The site on the (2Fe-2S)-binding protein from Sphingobacteriales bacterium UPWRP_1 posed a mixed chemical problem. Its strands and loops set aliphatic side chains among glutamines, a lysine and polar backbone groups. A binder had to cover the nonpolar surface while making up for the hydrogen bonds to water that the polar groups would lose.

Target sequence: MDYNWVKIAGSLPEGKELIARNTVAQLLVQGKRLYLANFDGGYYAGDARCPHAGGAMDKGWLNEKGQIVCPLHRFCFNLETGQNTDGEGFSVQTYPIRQLPDGFYIGFPVRKWWFW

The starting binder was a 126-residue nanobody: QVQLVESGGGSVQAGGSLRLSCAASGNISGISVMGWFRQAPGKEREGVAALNTRTGSTYYADSVKGRFTVSLDNAKNTVYLQMNSLKPEDTALYYCAAGQTGLILPSNLIFGEPYWGQGTQVTVSA

Structure prediction before any mutation:
Amino acid sequence: MDYNWVKIAGSLPEGKELIARNTVAQLLVQGKRLYLANFDGGYYAGDARCPHAGGAMDKGWLNEKGQIVCPLHRFCFNLETGQNTDGEGFSVQTYPIRQLPDGFYIGFPVRKWWFW
Amino acid sequence: QVQLVESGGGSVQAGGSLRLSCAASGNISGISVMGWFRQAPGKEREGVAALNTRTGSTYYADSVKGRFTVSLDNAKNTVYLQMNSLKPEDTALYYCAAGQTGLILPSNLIFGEPYWGQGTQVTVSA
Repeated sequence: MDYNWVKIAGSLPEGKELIARNTVAQLLVQGKRLYLANFDGGYYAGDARCPHAGGAMDKGWLNEKGQIVCPLHRFCFNLETGQNTDGEGFSVQTYPIRQLPDGFYIGFPVRKWWFW
Repeated sequence: QVQLVESGGGSVQAGGSLRLSCAASGNISGISVMGWFRQAPGKEREGVAALNTRTGSTYYADSVKGRFTVSLDNAKNTVYLQMNSLKPEDTALYYCAAGQTGLILPSNLIFGEPYWGQGTQVTVSA
């Protein structure tokens, strides 16, 4: 999968993290509202709108299993896949995070159009 | 290139109000977040307020919530910061910023690759 990478932060002092471990923050990218999560030093991003009833995932939290919890109805989602873990068929779109020497980047899938 | 020009800074006694303005010009089509940062002497620059230019949604650092209001006039491409109930702790050089990304933290704001204004001084005397 090819990605368009967008910088979301510059480099940090050695030993500092972009957001506190085991927290969720609001991330705005090119007009989209997203969440950014830090689970045990790994960074994960996804759409802020909960697919169940539109709850704000970026206002949620992480549970002990490293799943993001929507604050509206407490539905849980896998950070890597975006799949609901409560037995419902909902999913949230997720986006990769890369840490490079000059900062942090979020990836959006490249959409290819063939027009002839 | 995006140009940002701030105005409205000045001196005021504690409890007073000021309104900052930031006019944006140039190639602003890629701008989706605008906001205000401040830097007091000897301290790191910190985020104060941000606005999603596409939806109008706003965000505030905890230290200013309830006292400051950020708003946007789309017709003029101008973002405002209404600062009420000012405290000496609000004394700082205030910067307008604009960009494609904004990370919202309880007491800070991070833009990925922001354009910056030159800053406008706000001084609040006890």

All structures and binding outcomes here are predictions, with no experimental measurement behind them. Residues are numbered sequentially along each chain, without an antibody numbering scheme. Each step was compared with the parent sequence, meaning the best design up to that point.

## Step 1: positions 59 and 101

In the model, p.Tyr59Lys in CDR2 with p.Thr101Phe in CDR3 rendered the binder far less sticky toward the target. No reliable pose emerged. In the parent sequence, Tyr59 had only grazed target Gln26, whereas Thr101 had hydrogen-bonded to the backbone of target Lys7 and rested against Ile8 and Val29. Phenylalanine is bulkier and lacks the hydroxyl for that bond, but the paired change left the blame unassigned.

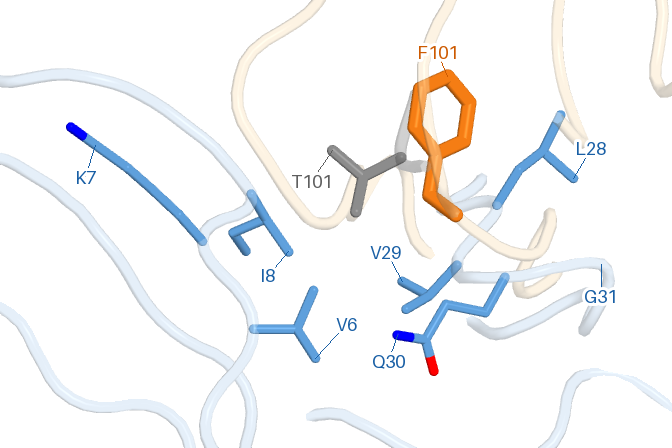
The p.Thr101Phe variant is laid onto the earlier pose near target Lys7, Ile8 and Val29, with the old side chain gray, the new one orange and target residues blue. Each close-up shows one of several predicted models, with close polar atoms joined by dashes; only those that persist from model to model count as bonds in the text.

## Step 2: position 52

The binder's CDR2 was altered by p.Asn52Arg, and its predicted grip loosened greatly. Asn52 had lain at the margin of target Leu28 and Gly31; arginine leaned on Leu28 and hydrogen-bonded to the Gly31 backbone. However, binder Arg54 lost its packing against Gly31, and binder Leu103 lost target Ile19. The long cation may have displaced its neighbours or been unwelcome near target Lys32 and Arg33.

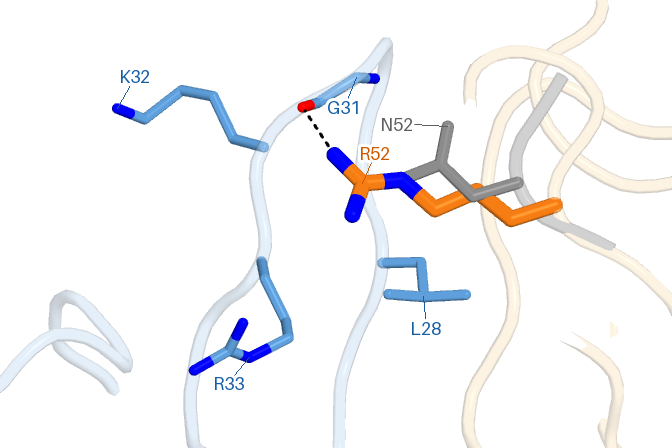
The p.Asn52Arg replacement is shown with target Leu28, Gly31, Lys32 and Arg33.

## Step 3: position 100

With p.Gln100Tyr in CDR3, predicted affinity fell sharply. Gln100 had held target Gln30 through both its backbone and its side chain, and tyrosine kept only the backbone hydrogen bond. A flexible amide can donate and accept hydrogen bonds, and the rigid phenol apparently could not stand in for it.

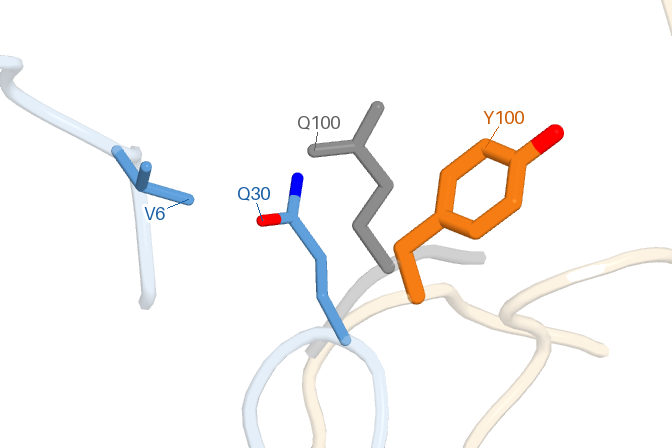
The p.Gln100Tyr replacement is shown with target Val6 and Gln30.

## Step 4: position 104

The CDR3 variant p.Ile104Trp was expected to bind less avidly than the parent sequence. Like isoleucine, tryptophan paired its backbone with target Gln26 and lay against that residue. It also added a hydrogen bond to Gln26, while binder Val33 gained contact with target Leu28. These gains did not explain the decline, though the large indole may have fitted awkwardly.

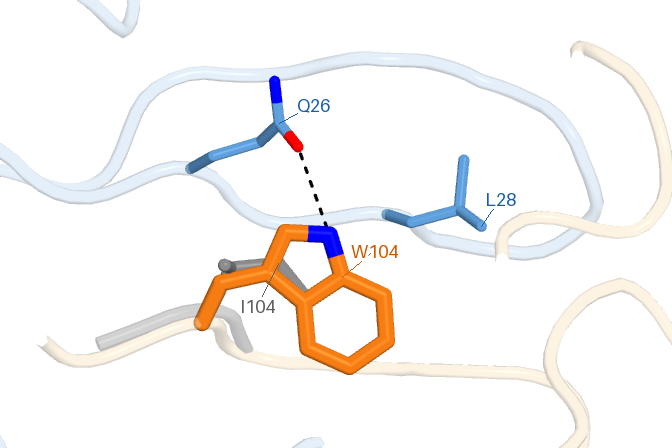
The p.Ile104Trp replacement is shown with target Gln26 and Leu28.

## Step 5: positions 104 and 113

When p.Ile104Val and p.Glu113Gln were introduced into CDR3, the modelled complex was much weaker. Valine kept the backbone bond and packing with target Gln26, and Gln113 still lay against target Lys7. Elsewhere, binder Val33 reached target Leu28, but binder Gln100 lost its side-chain bond to Gln30. That loss, or the removal of a negative charge beside Lys7, may have mattered; neither replacement was tried alone.

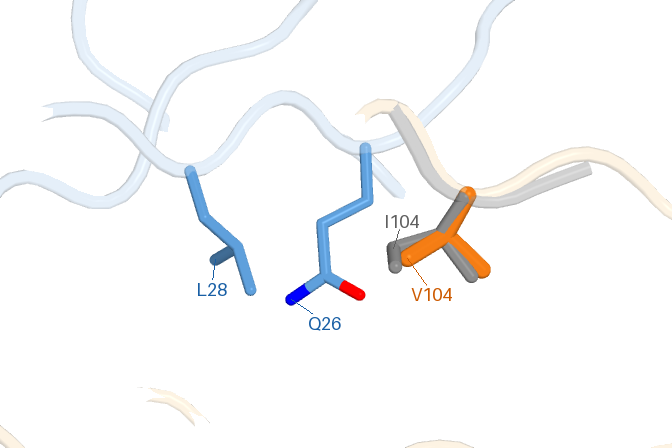
The p.Ile104Val replacement is shown with target Gln26 and Leu28.

## Step 6: positions 102 and 110

Together, p.Gly102Ser and p.Ile110Val in CDR3 made the binder far less sticky in the prediction, and it found no dependable pose. Gly102 had paired its backbone with target Leu28, and Ile110 had covered target Ala9. Serine put a hydroxyl beside a hydrocarbon side chain, and valine shortened a nonpolar contact. Either could have been costly.

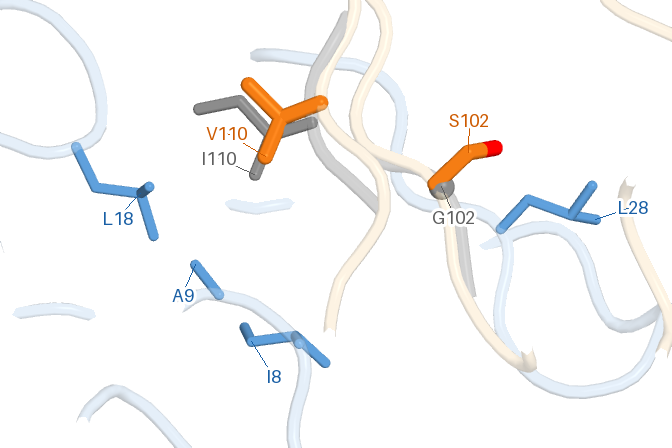
The p.Gly102Ser and p.Ile110Val replacements are shown with target Ile8, Ala9, Leu18 and Leu28.

## Step 7: position 102

CDR3 was altered by p.Gly102Leu, and the computed grip on the target tightened. Leucine retained glycine's backbone bond with target Leu28 and added side-chain packing against it. Binder Ile104 now also reached Leu28, and binder Gln100 settled against target Gln30. Burying more of Leu28 without disturbing the backbone pairing probably accounted for the gain. This variant became the parent sequence.

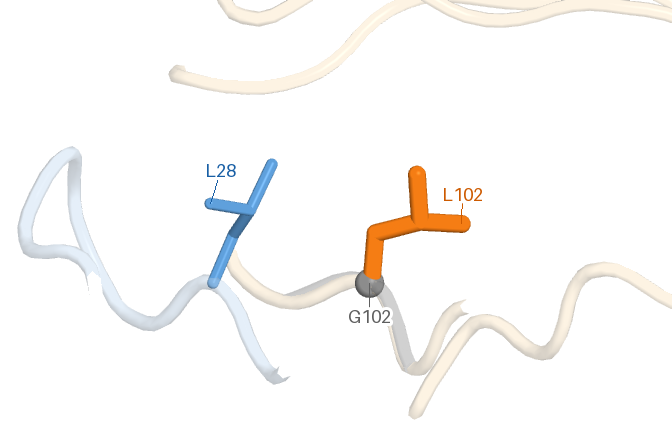
The p.Gly102Leu replacement is shown with target Leu28.

## Step 8: position 103

Under p.Leu103Ile in CDR3, predicted affinity stayed about where it was. Leucine had nestled among target Leu18, Ile19, Leu27 and Leu36. Isoleucine kept Leu18 and Leu36 but traded the others for Ile8, apparently an even exchange within one hydrophobic patch. The parent sequence retained Leu103.

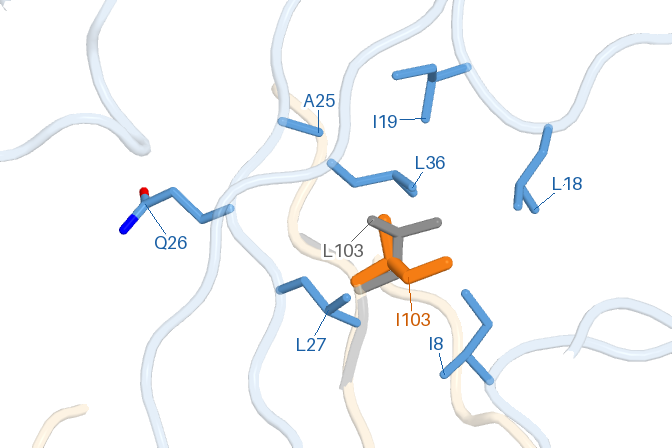
The p.Leu103Ile replacement is shown with target Ile8, Leu18, Ile19, Leu27 and Leu36.

## Step 9: position 104

The CDR3 variant p.Ile104Pro was predicted to bind far less avidly than the parent sequence. Ile104 had paired its backbone with target Gln26 and packed against Gln26 and Leu28, but the proline variant could not be placed with confidence. Proline has no backbone NH and restricts the chain's conformation, so it probably disrupted the strand-like pairing.

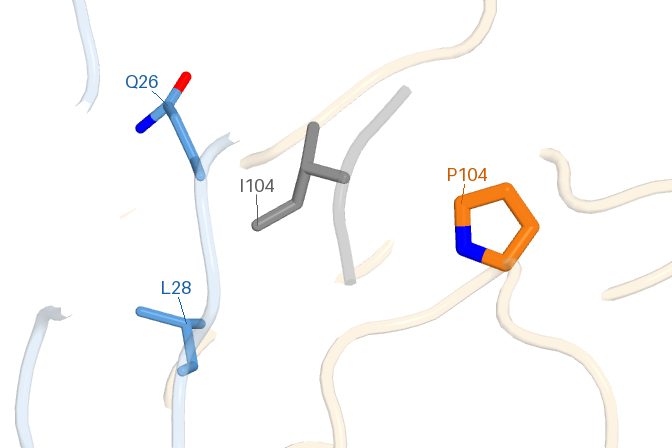
The p.Ile104Pro variant is laid onto the earlier pose beside target Gln26 and Leu28.

## Step 10: position 112

When p.Gly112Tyr entered CDR3, the computed complex was weaker. Glycine had skimmed target Lys7 through Gly10, and tyrosine pressed against Lys7, Ile8 and Ala9. In exchange, binder Thr101 lost its bond to the Lys7 backbone and its contact with Val29, and binder Gln100 lost its side-chain bond to Gln30. The ring seemed to wedge the loop away from its established partners.

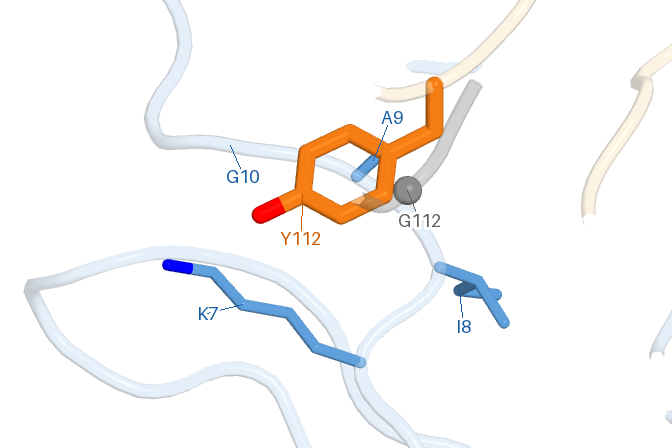
The p.Gly112Tyr replacement is shown with target Lys7, Ile8, Ala9 and Gly10.

## Step 11: positions 59 and 103

Combining p.Tyr59Phe in CDR2 with p.Leu103Asn in CDR3 left the modelled binder much less sticky, with no trustworthy pose. In this parent sequence Tyr59 rested on target Leu28, and Leu103 occupied the patch around target Leu18 and Leu36. A polar amide would be costly to bury there, although the loss of the tyrosine hydroxyl could also have contributed.

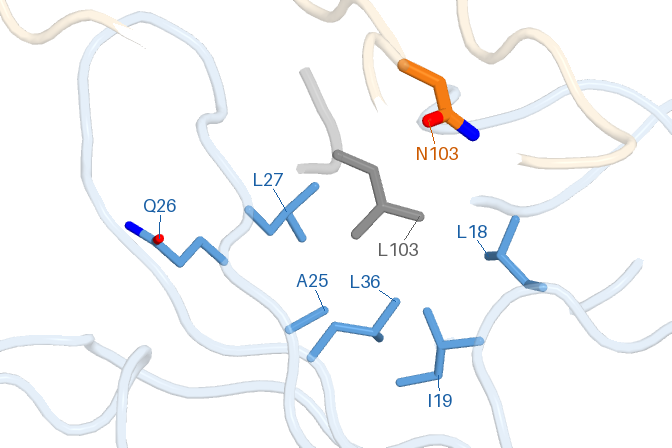
The p.Leu103Asn variant is laid onto the earlier pose near target Leu18, Ile19, Leu27 and Leu36.

## Step 12: position 59

The binder was altered by p.Tyr59Arg in CDR2, and its expected grip slackened greatly. Tyrosine's packing against target Leu28 disappeared, and arginine merely brushed Gln26. A flexible, charged side chain was presumably a poor substitute for a ring over this leucine.

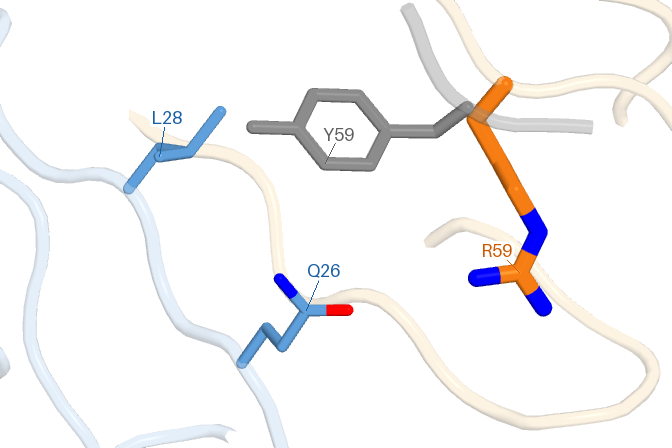
The p.Tyr59Arg replacement is shown with target Gln26 and Leu28.

## Step 13: position 32

With p.Ser32Thr in CDR1, affinity was predicted to hold roughly steady. Serine had touched target Gln30 and hydrogen-bonded to the Gly31 backbone, whereas threonine packed against both without that bond. The added methyl group may have offset the lost polar contact. Ser32 stayed in the parent sequence.

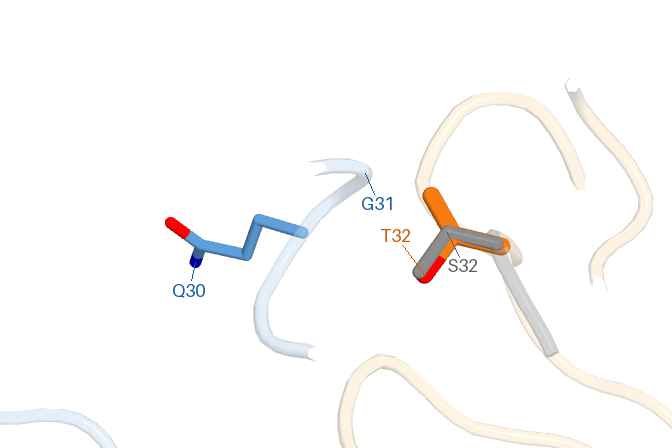
The p.Ser32Thr replacement is shown with target Gln30 and Gly31.

## Step 14: positions 32 and 103

The variant carrying p.Ser32Met in CDR1 and p.Leu103Ser in CDR3 was expected to bind far less avidly than the parent sequence. It yielded no credible pose. Methionine removed the hydroxyl beside target Gly31, while serine offered little to cover target Leu18, Ile19, Leu27 and Leu36. The result echoed the earlier polar replacement at 103, but again a second change clouded the cause.

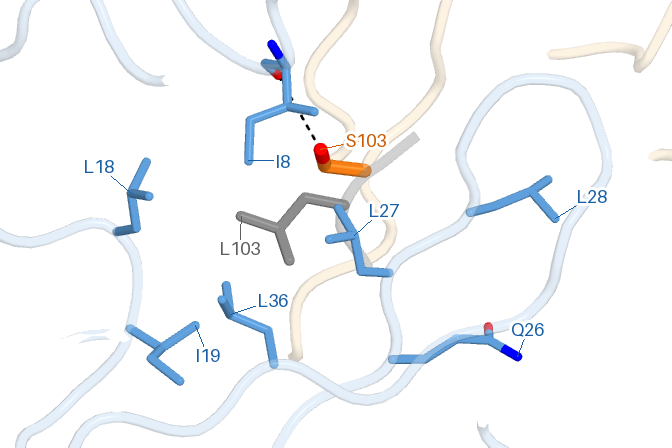
The p.Leu103Ser replacement is shown with target Leu18, Ile19, Leu27 and Leu36.

## Step 15: positions 103 and 111

When p.Leu103Ile and p.Phe111Leu were introduced into CDR3, the predicted complex was tighter. Ile103 again exchanged target Ile19 and Leu27 for Ile8, keeping Leu18 and Leu36. Phe111 had grazed target Ile8 and Ala9, and leucine grazed only Ile8. Since p.Leu103Ile alone had been neutral, the gain pointed to p.Phe111Leu or to the combination, though the contacts did not reveal why. Both replacements joined the parent sequence.

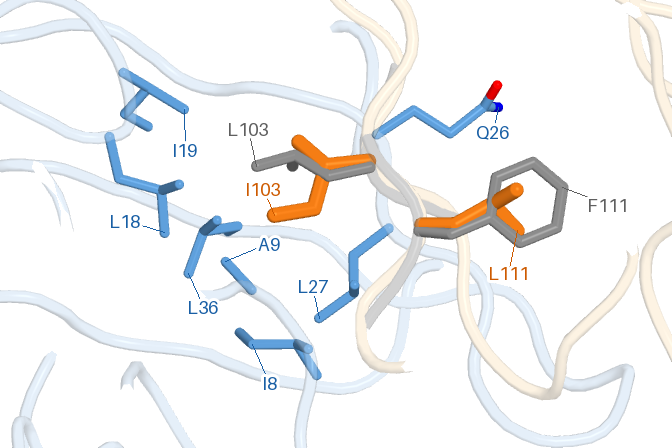
The p.Leu103Ile and p.Phe111Leu replacements are shown with target Ile8, Ala9, Leu18 and Leu36.

## Step 16: positions 32 and 112

In the computation, p.Ser32Tyr in CDR1 with p.Gly112Met in CDR3 rendered the binder far less sticky. Tyr32 touched target Gln30 as serine had. Met112 packed against target Ile8 and Ala9, which glycine had only skimmed, and binder Glu113 gained a salt bridge to Lys7. Yet binder Arg54 left target Gly31, and Thr101 lost its Lys7 backbone bond and Val29 contact. The same Thr101 losses had followed tyrosine at 112, suggesting crowding there, although Tyr32 may have shared the blame.

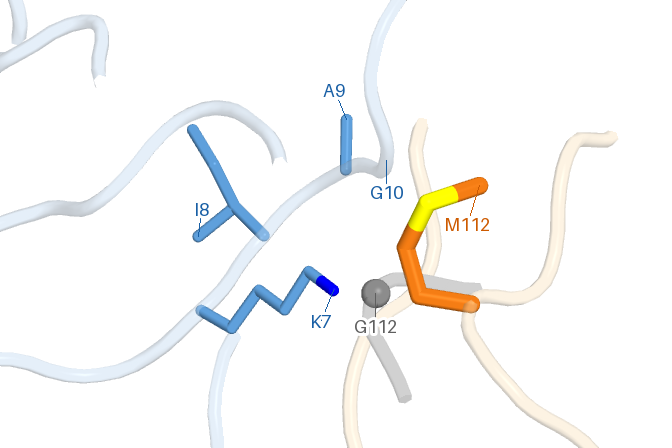
The p.Gly112Met replacement is shown with target Lys7, Ile8, Ala9 and Gly10.

## Step 17: positions 102 and 103

CDR3 was altered by p.Leu102Val and p.Ile103Phe, and the modelled grip loosened severely. Valine preserved the bond and packing with target Leu28. Phenylalanine added target Ala9 and Leu27 to isoleucine's partners, and binder Glu113 bonded to the target Gly10 backbone. However, binder Ile110 lost Ala9, and Thr101 again lost its Lys7 bond and Val29 contact. The ring may have overfilled the patch, but its effect was not separated from valine's.

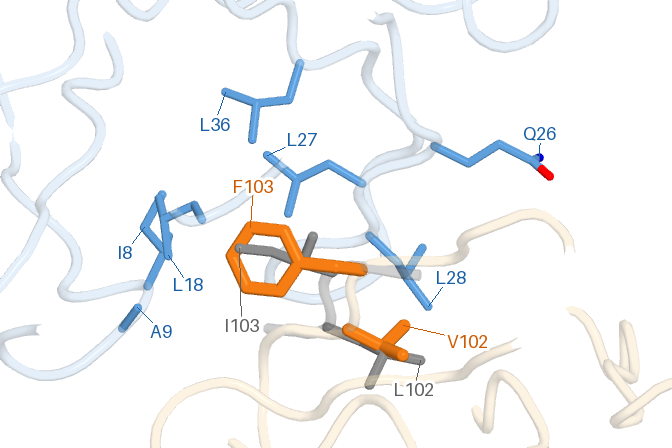
The p.Ile103Phe and p.Leu102Val replacements are shown with target Ile8, Ala9, Leu18, Leu27, Leu28 and Leu36.

## Step 18: positions 110 and 113

With p.Ile110Leu and p.Glu113Phe in CDR3, computed affinity dropped steeply. Leu110 gave up isoleucine's contact with target Ala9 and only brushed Leu18. Phe113 lay against target Lys7, which glutamate had scarcely reached, but offered no complementary charge. Binder Thr101 lost its Lys7 backbone bond, and Ile103 lost target Ile8. Either replacement might have shifted the loop.

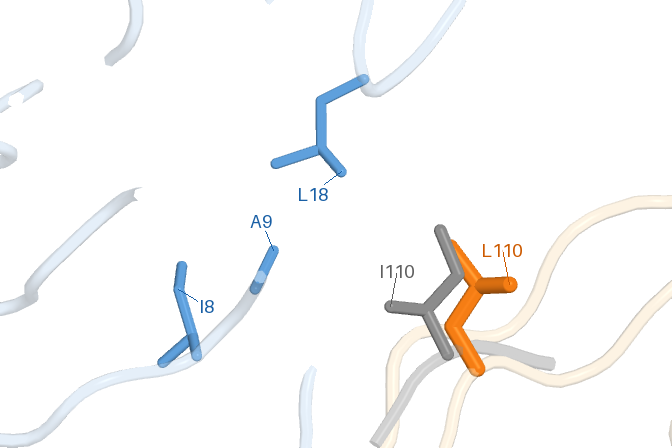
The p.Ile110Leu replacement is shown with target Ile8, Ala9 and Leu18.

## The resulting design

The best design came from step 15 and carried p.Gly102Leu, p.Leu103Ile and p.Phe111Leu. It was predicted to bind far better than the starting nanobody, with a confidently modelled interface.

Final sequence: QVQLVESGGGSVQAGGSLRLSCAASGNISGISVMGWFRQAPGKEREGVAALNTRTGSTYYADSVKGRFTVSLDNAKNTVYLQMNSLKPEDTALYYCAAGQTLIILPSNLILGEPYWGQGTQVTVSA

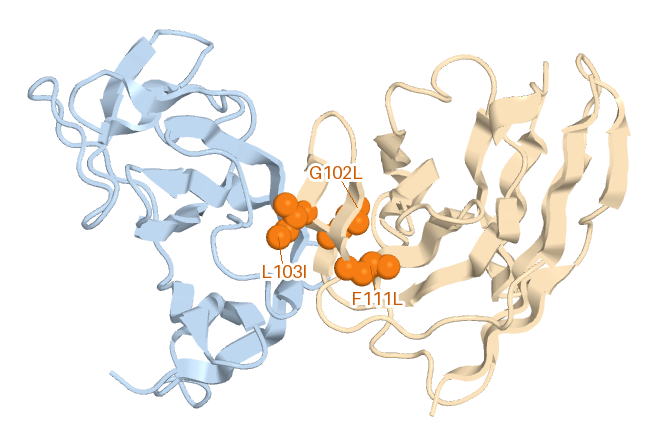
The final complex is shown with the target pale blue, the binder pale orange and the side chains that differ from the start as orange spheres.

## What the target asked of a binder

The predictions favored a CDR3 paired like a strand with the target backbone: binder Gln100 with target Gln30, Leu102 with Leu28, and Ile104 with Gln26. Along it, they favored an amide side chain at 100 and the small hydroxyl-bearing Thr101, bonded to the target Lys7 backbone. Medium aliphatic side chains suited the rest: leucine at 102 and isoleucine at 104 over target Leu28, and leucine or isoleucine at 103 against Leu18 and Leu36.

Around this core, binder Leu105 covered target Ile19 and Ile110 covered Ala9, while leucine at 111 was favored in company with Ile103. Binder Tyr59 and Asn52 added packing on target Leu28, with Asn52 and Arg54 meeting Gly31. Serine or threonine served at 32.

The predictions disfavored arginine at 52 or 59, tyrosine at 100, proline or tryptophan at 104, and bulk in place of Gly112. Polar or aromatic residues at 103 and removal of the Glu113 charge also fared poorly, though only in paired replacements. New contacts did not pay when they came at the expense of the hydrogen bonds from Gln100 or Thr101.